Design review of an antibody Fv against dTDP-4-dehydrorhamnose 3,5-epimerase

The target is dTDP-4-dehydrorhamnose 3,5-epimerase from Acidimicrobiia: MKATRSDAAGFAEVHEAYFSRVDPDAVRAWKRHSEMTVNVVVPVGHVRFVVAVDDETFQEFDLGPEHDYGRLTIEPGIWFGFKGGEEGGLVLNLANILHRPDEADGAELEHFDYIW

The starting Fv, numbered sequentially along each chain: VH: QVQLQQSDAELVKPGASVKISCKASGYSKDGYFIHWVKQKPEQGLEWIGYIKMLTGDTKYNEKFKGKATLTADKSSSTAYMQLNSLTSEDSAVYFCKMGQYPYWGQGTTLTVSS VL: DIVMTQSQKFMSTSLGNRVSVTCKASQNINNLLAWFQQKPGQSPKTLIYSASKRFSGVPDRFTGSGSGTDFTLTINNVQSEDLAEYFCQQQKTSPRTFGGGTKLEIK

Structure prediction before any mutation:
Amino acid sequence: MKATRSDAAGFAEVHEAYFSRVDPDAVRAWKRHSEMTVNVVVPVGHVRFVVAVDDETFQEFDLGPEHDYGRLTIEPGIWFGFKGGEEGGLVLNLANILHRPDEADGAELEHFDYIW
Amino acid sequence: QVQLQQSDAELVKPGASVKISCKASGYSKDGYFIHWVKQKPEQGLEWIGYIKMLTGDTKYNEKFKGKATLTADKSSSTAYMQLNSLTSEDSAVYFCKMGQYPYWGQGTTLTVSS
Amino acid sequence: DIVMTQSQKFMSTSLGNRVSVTCKASQNINNLLAWFQQKPGQSPKTLIYSASKRFSGVPDRFTGSGSGTDFTLTINNVQSEDLAEYFCQQQKTSPRTFGGGTKLEIK
């Protein structure tokens, strides 16, 4: 299972790579980066990523080896969240910047009209 | 318990305007959406639009643009729908609902009669 | 606009039976579909969201299934209080259109 390729759509140079464990059914939303291009894969388990197109329109990505394995790119300025599947999952983030607290925003679950 | 309480039934003449209210109680957060739905007898349900309580941002079904105007008073947790230039086609029961949750208002019957 | 079609406007059944209410979307809506129950003289109640997930307090005899364009609400062991009209609604994009409804009668 490949994580990233320099010739693939959405590629950004990796400056920091890290794993995040998502517990079964755990919801983490909503987040937006002003500078980071988010590139994620789910090599273990299942994690649903949800990208908010607007307040009521969403794109859902069910990532995992037994689901739709692939690298999801989320451009700067886009709100997203994620939920662990029944088994939970492991997320690898291939960030194109080092972490900086002042480039990310958070919002409460109610910020978008999405039912988790 | 969360409740959505709507204003009383209205009987109005063609050409008038009416403002229907929807007050939320028993819910501590203020970022939720209020959706409005129209139901005519023997006809299905029509989605009118929503208002985001925190910001006042709205989205309308194109069919109801110009007919309906959605507003909110965040301090009183009350959403409003104004219906303009009323005709007999506007006679219906109007519901509000909280977008992310299973809470519906009791409905407000609007009768437009000459 | 996405057209939601409930091909059966009217259904009749007996207590204890299983019934299925169908809903078809004119284009792919993933699993972004809700089912509502409306009893005579009442406001609608949300039964199912995300095609298959029950809201808290909804009896487990109500199950939702399907994805893409074809969806089904199944009511097992029909009870007398299930006399109602059932509507689907797509929640993928504006306008959030409803199906025409299916009225369930209990013999």

Every structure and outcome here is a computed prediction, and none comes from an experiment.

Round 1 makes two heavy-chain replacements, F33R in CDR-H1 and Y101N in CDR-H3. The starting design has no reliable placement on the target, so what these aromatic residues touch is unknown. The predicted effect of the pair is that binding gets weaker. The variant cannot be placed either, which leaves the loss unexplained. The starting design remains the template, meaning the best design so far and the basis for the next round.

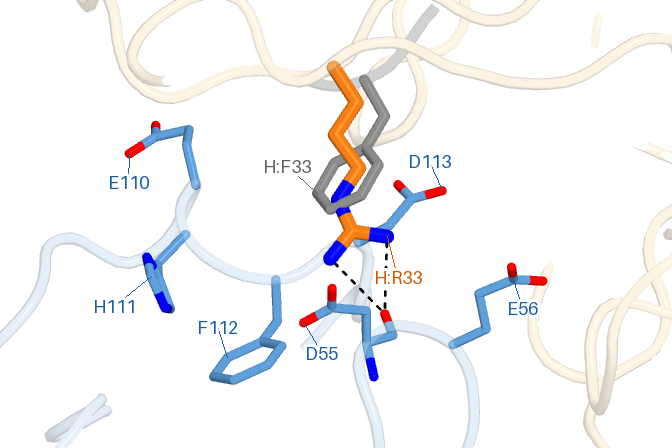
Heavy-chain F33R near target D55, E56 and E110 to D113, with the old side chain gray, the new one orange and target residues blue. The close-ups each come from a single predicted structure, whose polar contacts are dashed; the text follows the consensus of the predictions, so the two can differ.

Round 2 tries heavy-chain Y32Q in CDR-H1, exchanging a ring with unknown contacts for a flexible amide. For this binder, the replacement is predicted to hinder binding. No dependable pose emerges to show why, and Y32 stays.

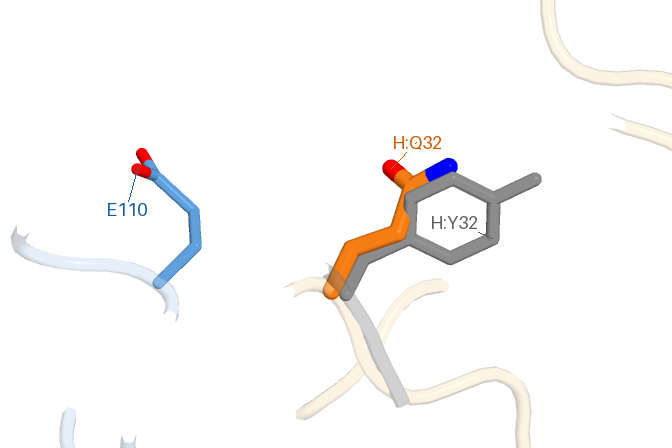
Heavy-chain Y32Q, shown with target E110.

Round 3 combines light-chain F55L in CDR-L2 with light-chain S94V in CDR-L3, again with no known contacts for the old residues. Following these replacements, the binder is expected to hold the target more weakly. Its position is still uncertain, and the effect of losing the ring cannot be separated from that of losing the hydroxyl. Neither is kept.

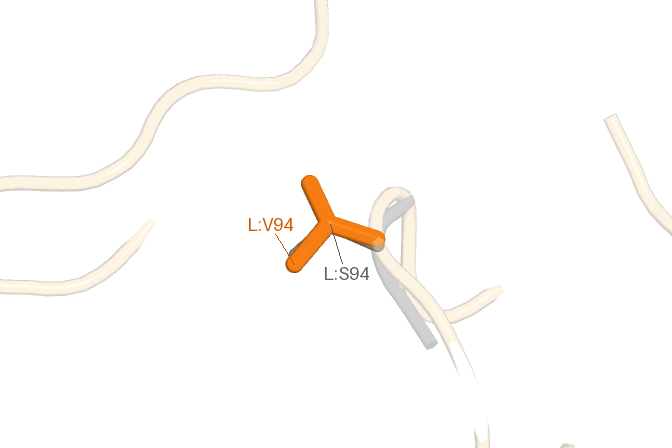
Light-chain S94V, with the old binder laid onto the new pose and no target residue close enough to draw.

Round 4 tests light-chain R96Y in CDR-L3, putting a neutral ring in place of a positive side chain whose partners are unknown. Against the template, predicted binding is worse. The charge may matter, but there is no trustworthy structure to confirm it, and R96 stays.

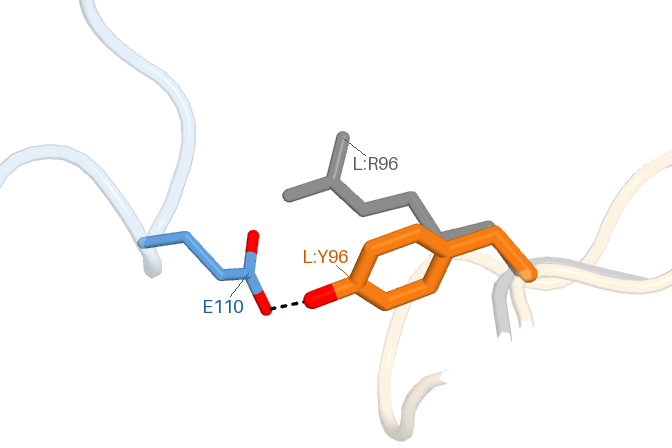
Light-chain R96Y and target E110, with the old binder laid onto the new pose.

Round 5 makes light-chain K53R in CDR-L2, keeping the charge of a lysine that has no assignable contacts. One would expect this variant to bind more tightly than the template. A credible pose now appears, with light-chain R53 near target R48 and K83. Like charges should repel, so these contacts do not explain the gain, although arginine does offer more reach and more hydrogen-bond donors. The variant becomes the template.

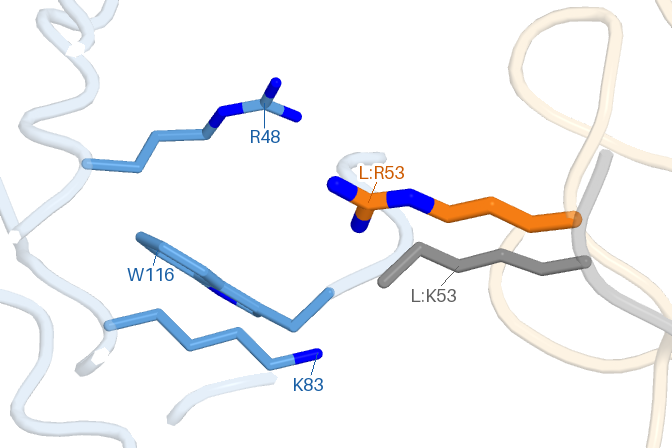
Light-chain K53R among target R48, K83 and W116.

Round 6 introduces heavy-chain Y50L in CDR-H2, where the tyrosine rests against target E56. The expected effect is that binding gets stronger. The leucine only grazes target D113, but contacts form elsewhere: heavy-chain K59 meets target E56, and light-chain N30 lies against target E60 and hydrogen-bonds to its backbone. The smaller side chain may let the surrounding loops settle more favorably. L50 is carried forward.

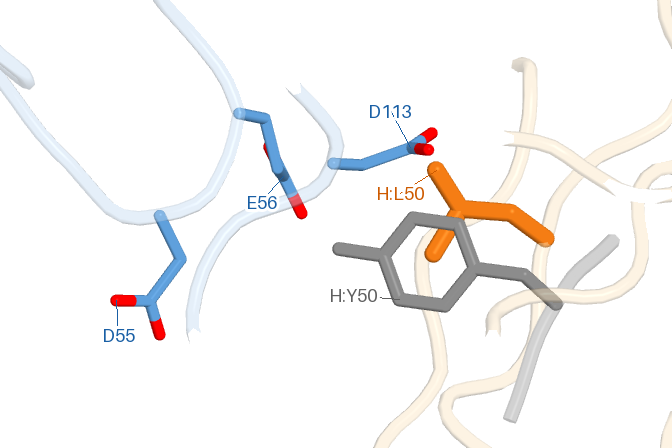
Heavy-chain Y50L with target D55, E56 and D113.

Round 7 tries heavy-chain F33L, changing a ring that lies against target H111, F112 and D113. For this binder, the replacement is predicted to hinder binding severely. The complex no longer has a reliable pose. Since leucine is also hydrophobic, the size and flat face of the ring probably matter more than oiliness alone. F33 stays.

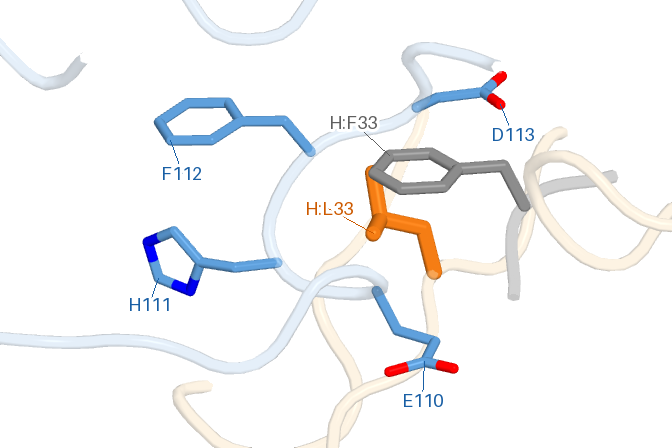
Heavy-chain F33L beside target E110, H111, F112 and D113.

Round 8 pairs heavy-chain K29L in CDR-H1 with light-chain S94D. The lysine lies against target E110 and forms a salt bridge with it, while the serine just brushes target E56. Following these replacements, modelled binding is far weaker, and the binder cannot be placed with confidence. Removing a positive charge and adding a negative one could each hurt near a glutamate, but their shares are unknown. Both are dropped.

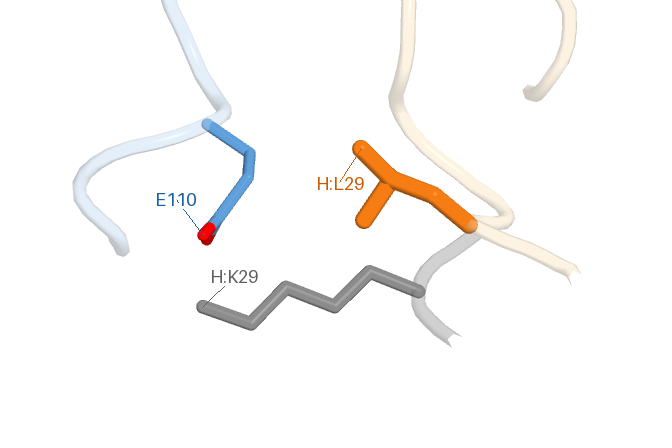
Heavy-chain K29L and target E110, with the variant laid onto the earlier design's pose.

Round 9 changes CDR-H3 with heavy-chain Q100N and Y101R. The glutamine hydrogen-bonds to the backbone of target E110 and F112 and leans on target D113, while the tyrosine has no lasting contact. Against the template, predicted binding is better. The pose shifts, and heavy-chain N100 hydrogen-bonds to the backbone of target E56 and D113, also resting on D113 and bonding to it through its own backbone. Heavy-chain R101 forms a salt bridge with target D113, hydrogen-bonds to the backbone of target Y114 and lies against target I115.

Elsewhere, heavy-chain K52 gains a hydrogen bond to target H111, and light-chain R53 a salt bridge to target E60. In exchange, heavy-chain K29 loses its salt bridge to target E110, heavy-chain F33 its contact with target F112, and heavy-chain H35 its hydrogen bond to target D113. A short amide next to a long cation plausibly suits this patch of carboxylates and exposed backbone, though neither can be credited alone. Both enter the template.

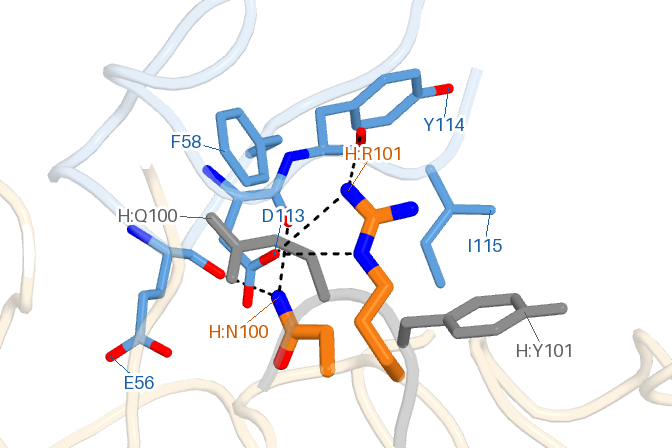
Heavy-chain Q100N and Y101R with target E56, F58, D113, Y114 and I115, the old binder laid onto the new pose.

Round 10 makes heavy-chain L54K in CDR-H2, where the leucine has only glancing contact with target H111. One would expect this variant to bind far more weakly than the template. Its pose becomes uncertain, and so slight a contact does not account for so large a loss. Extra positive charge apparently does not help everywhere on this acidic site. L54 stays.

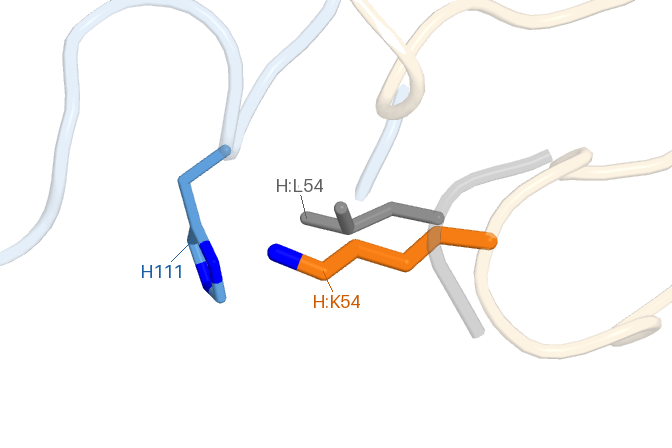
Heavy-chain L54K next to target H111.

Round 11 tests heavy-chain L50Y, returning tyrosine to a position where leucine now skims target E56. The predicted effect is that binding gets much weaker. The tyrosine hydrogen-bonds to target D55 and presses on target E56, heavy-chain N100 reaches target I115, and light-chain R96 forms a salt bridge with target E56. However, heavy-chain K52 loses its hydrogen bond to target H111. As round 6 suggests, bulk here may disturb the neighboring fit by more than the added contacts repay. The template keeps L50.

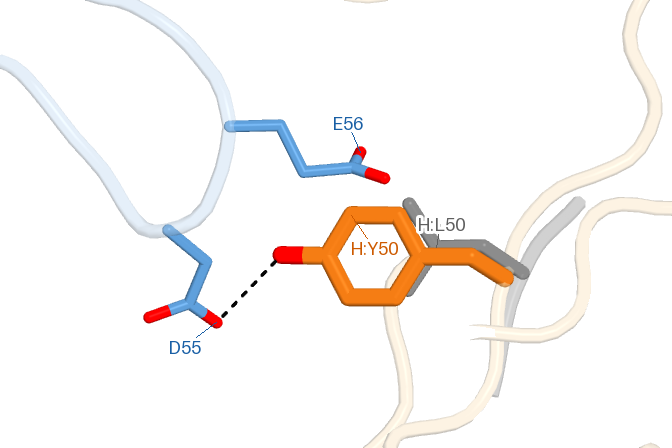
Heavy-chain L50Y with target D55 and E56.

Round 12 tries light-chain N31L in CDR-L1, where the asparagine is in marginal contact with target E60. For this binder, the replacement is predicted to hinder binding greatly. The leucine settles against target R32 and the pose shifts, breaking the hydrogen bond from heavy-chain K52 to target H111 and the salt bridge from heavy-chain K59 to target D54. The new contact may draw the Fv away from these polar partners. N31 stays.

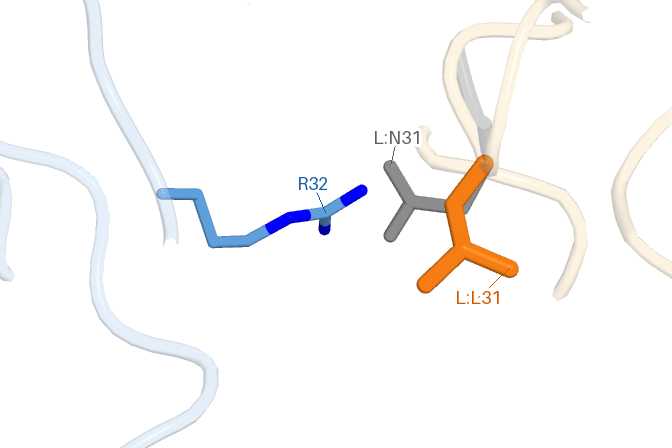
Light-chain N31L and target R32, with the old binder laid onto the new pose.

Round 13 makes light-chain R96Q, neutralizing a side chain that only just reaches target E56. Following this replacement, the binder is expected to bind far more weakly, and it has no dependable pose. Both glutamine and tyrosine fare worse than arginine here, so its charge may attract the acidic surface or its shape may support the Fv. The direct contact explains little. R96 is retained.

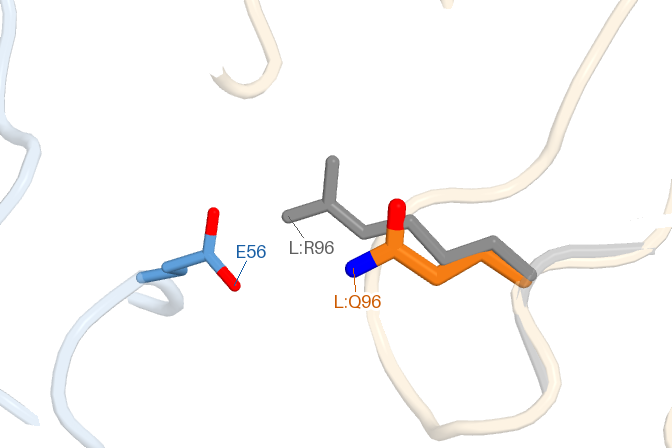
Light-chain R96Q and target E56, with the variant laid onto the earlier design's pose.

Round 14 combines heavy-chain F33N and L50Y. In the template, the phenylalanine lies across target D55, E56 and D113, and the leucine grazes target E56. Against the template, computed binding is far worse. The asparagine touches and hydrogen-bonds to target E56, the tyrosine contacts target D55 and E56, and the backbone of light-chain Q91 bonds to target T57. Heavy-chain K52 again loses its hydrogen bond to target H111, and heavy-chain N100 no longer rests on target D113. L50Y is very costly alone, so the part F33N plays is unclear. Neither is kept.

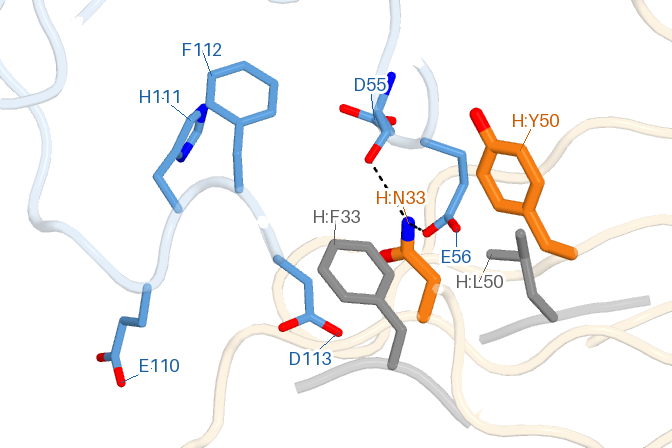
Heavy-chain F33N and L50Y with target D55, E56 and E110 to D113.

Round 15 pairs heavy-chain K59Y in CDR-H2 with light-chain Y49K in the framework. K59 forms a salt bridge with target D54, and Y49 sits against target I115. One would expect this variant to bind much more weakly than the template. It has no reliable pose. Losing a charge pair or putting a charge beside a hydrophobic residue could each be responsible, and both replacements are dropped.

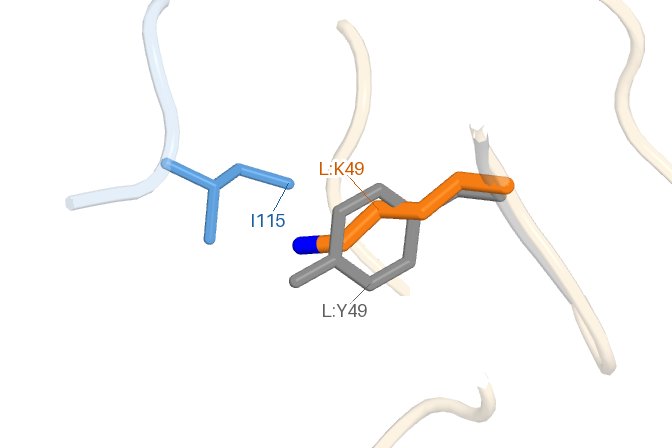
Light-chain Y49K and target I115, with the variant laid onto the earlier design's pose.

The best design overall comes from round 9 and carries light-chain K53R with heavy-chain Y50L, Q100N and Y101R. It is predicted to bind far better than the start, with moderate confidence in the modelled interface.

Its sequence: VH: QVQLQQSDAELVKPGASVKISCKASGYSKDGYFIHWVKQKPEQGLEWIGLIKMLTGDTKYNEKFKGKATLTADKSSSTAYMQLNSLTSEDSAVYFCKMGNRPYWGQGTTLTVSS VL: DIVMTQSQKFMSTSLGNRVSVTCKASQNINNLLAWFQQKPGQSPKTLIYSASRRFSGVPDRFTGSGSGTDFTLTINNVQSEDLAEYFCQQQKTSPRTFGGGTKLEIK

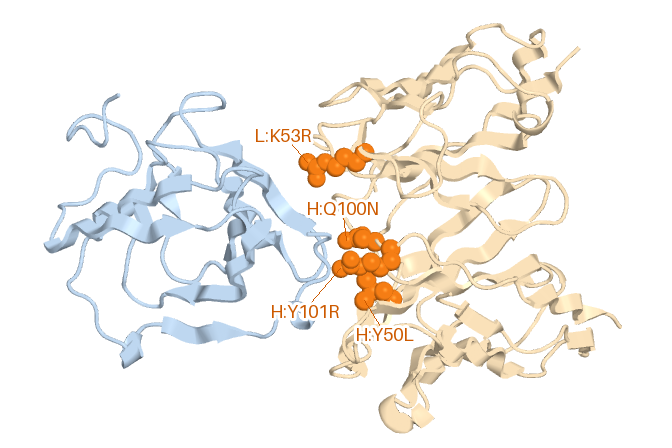
The whole final complex, with the target pale blue, the binder pale orange and side chains that differ from the start as orange spheres.

The predictions favor positive side chains placed to meet particular target acids: heavy-chain K59 with D54, heavy-chain K52 with D55, heavy-chain R101 with D113, and light-chain R53 with E60. Alongside R101, they favor a short amide at heavy-chain 100 that bonds to the target backbone. Aromatic rings supply much of the packing, with heavy-chain F33 over target D55, E56 and D113, and light-chain Y49 and F55 against target I115. Heavy-chain 50 does better as leucine than as tyrosine.

They argue against trading the heavy-chain F33 ring for leucine, and against treating heavy-chain L54 or light-chain N31 and R96 as free to change because their contacts are slight. New contacts also deserve caution when they displace the hydrogen bond from heavy-chain K52 to target H111, whose loss repeatedly accompanies much weaker predicted binding.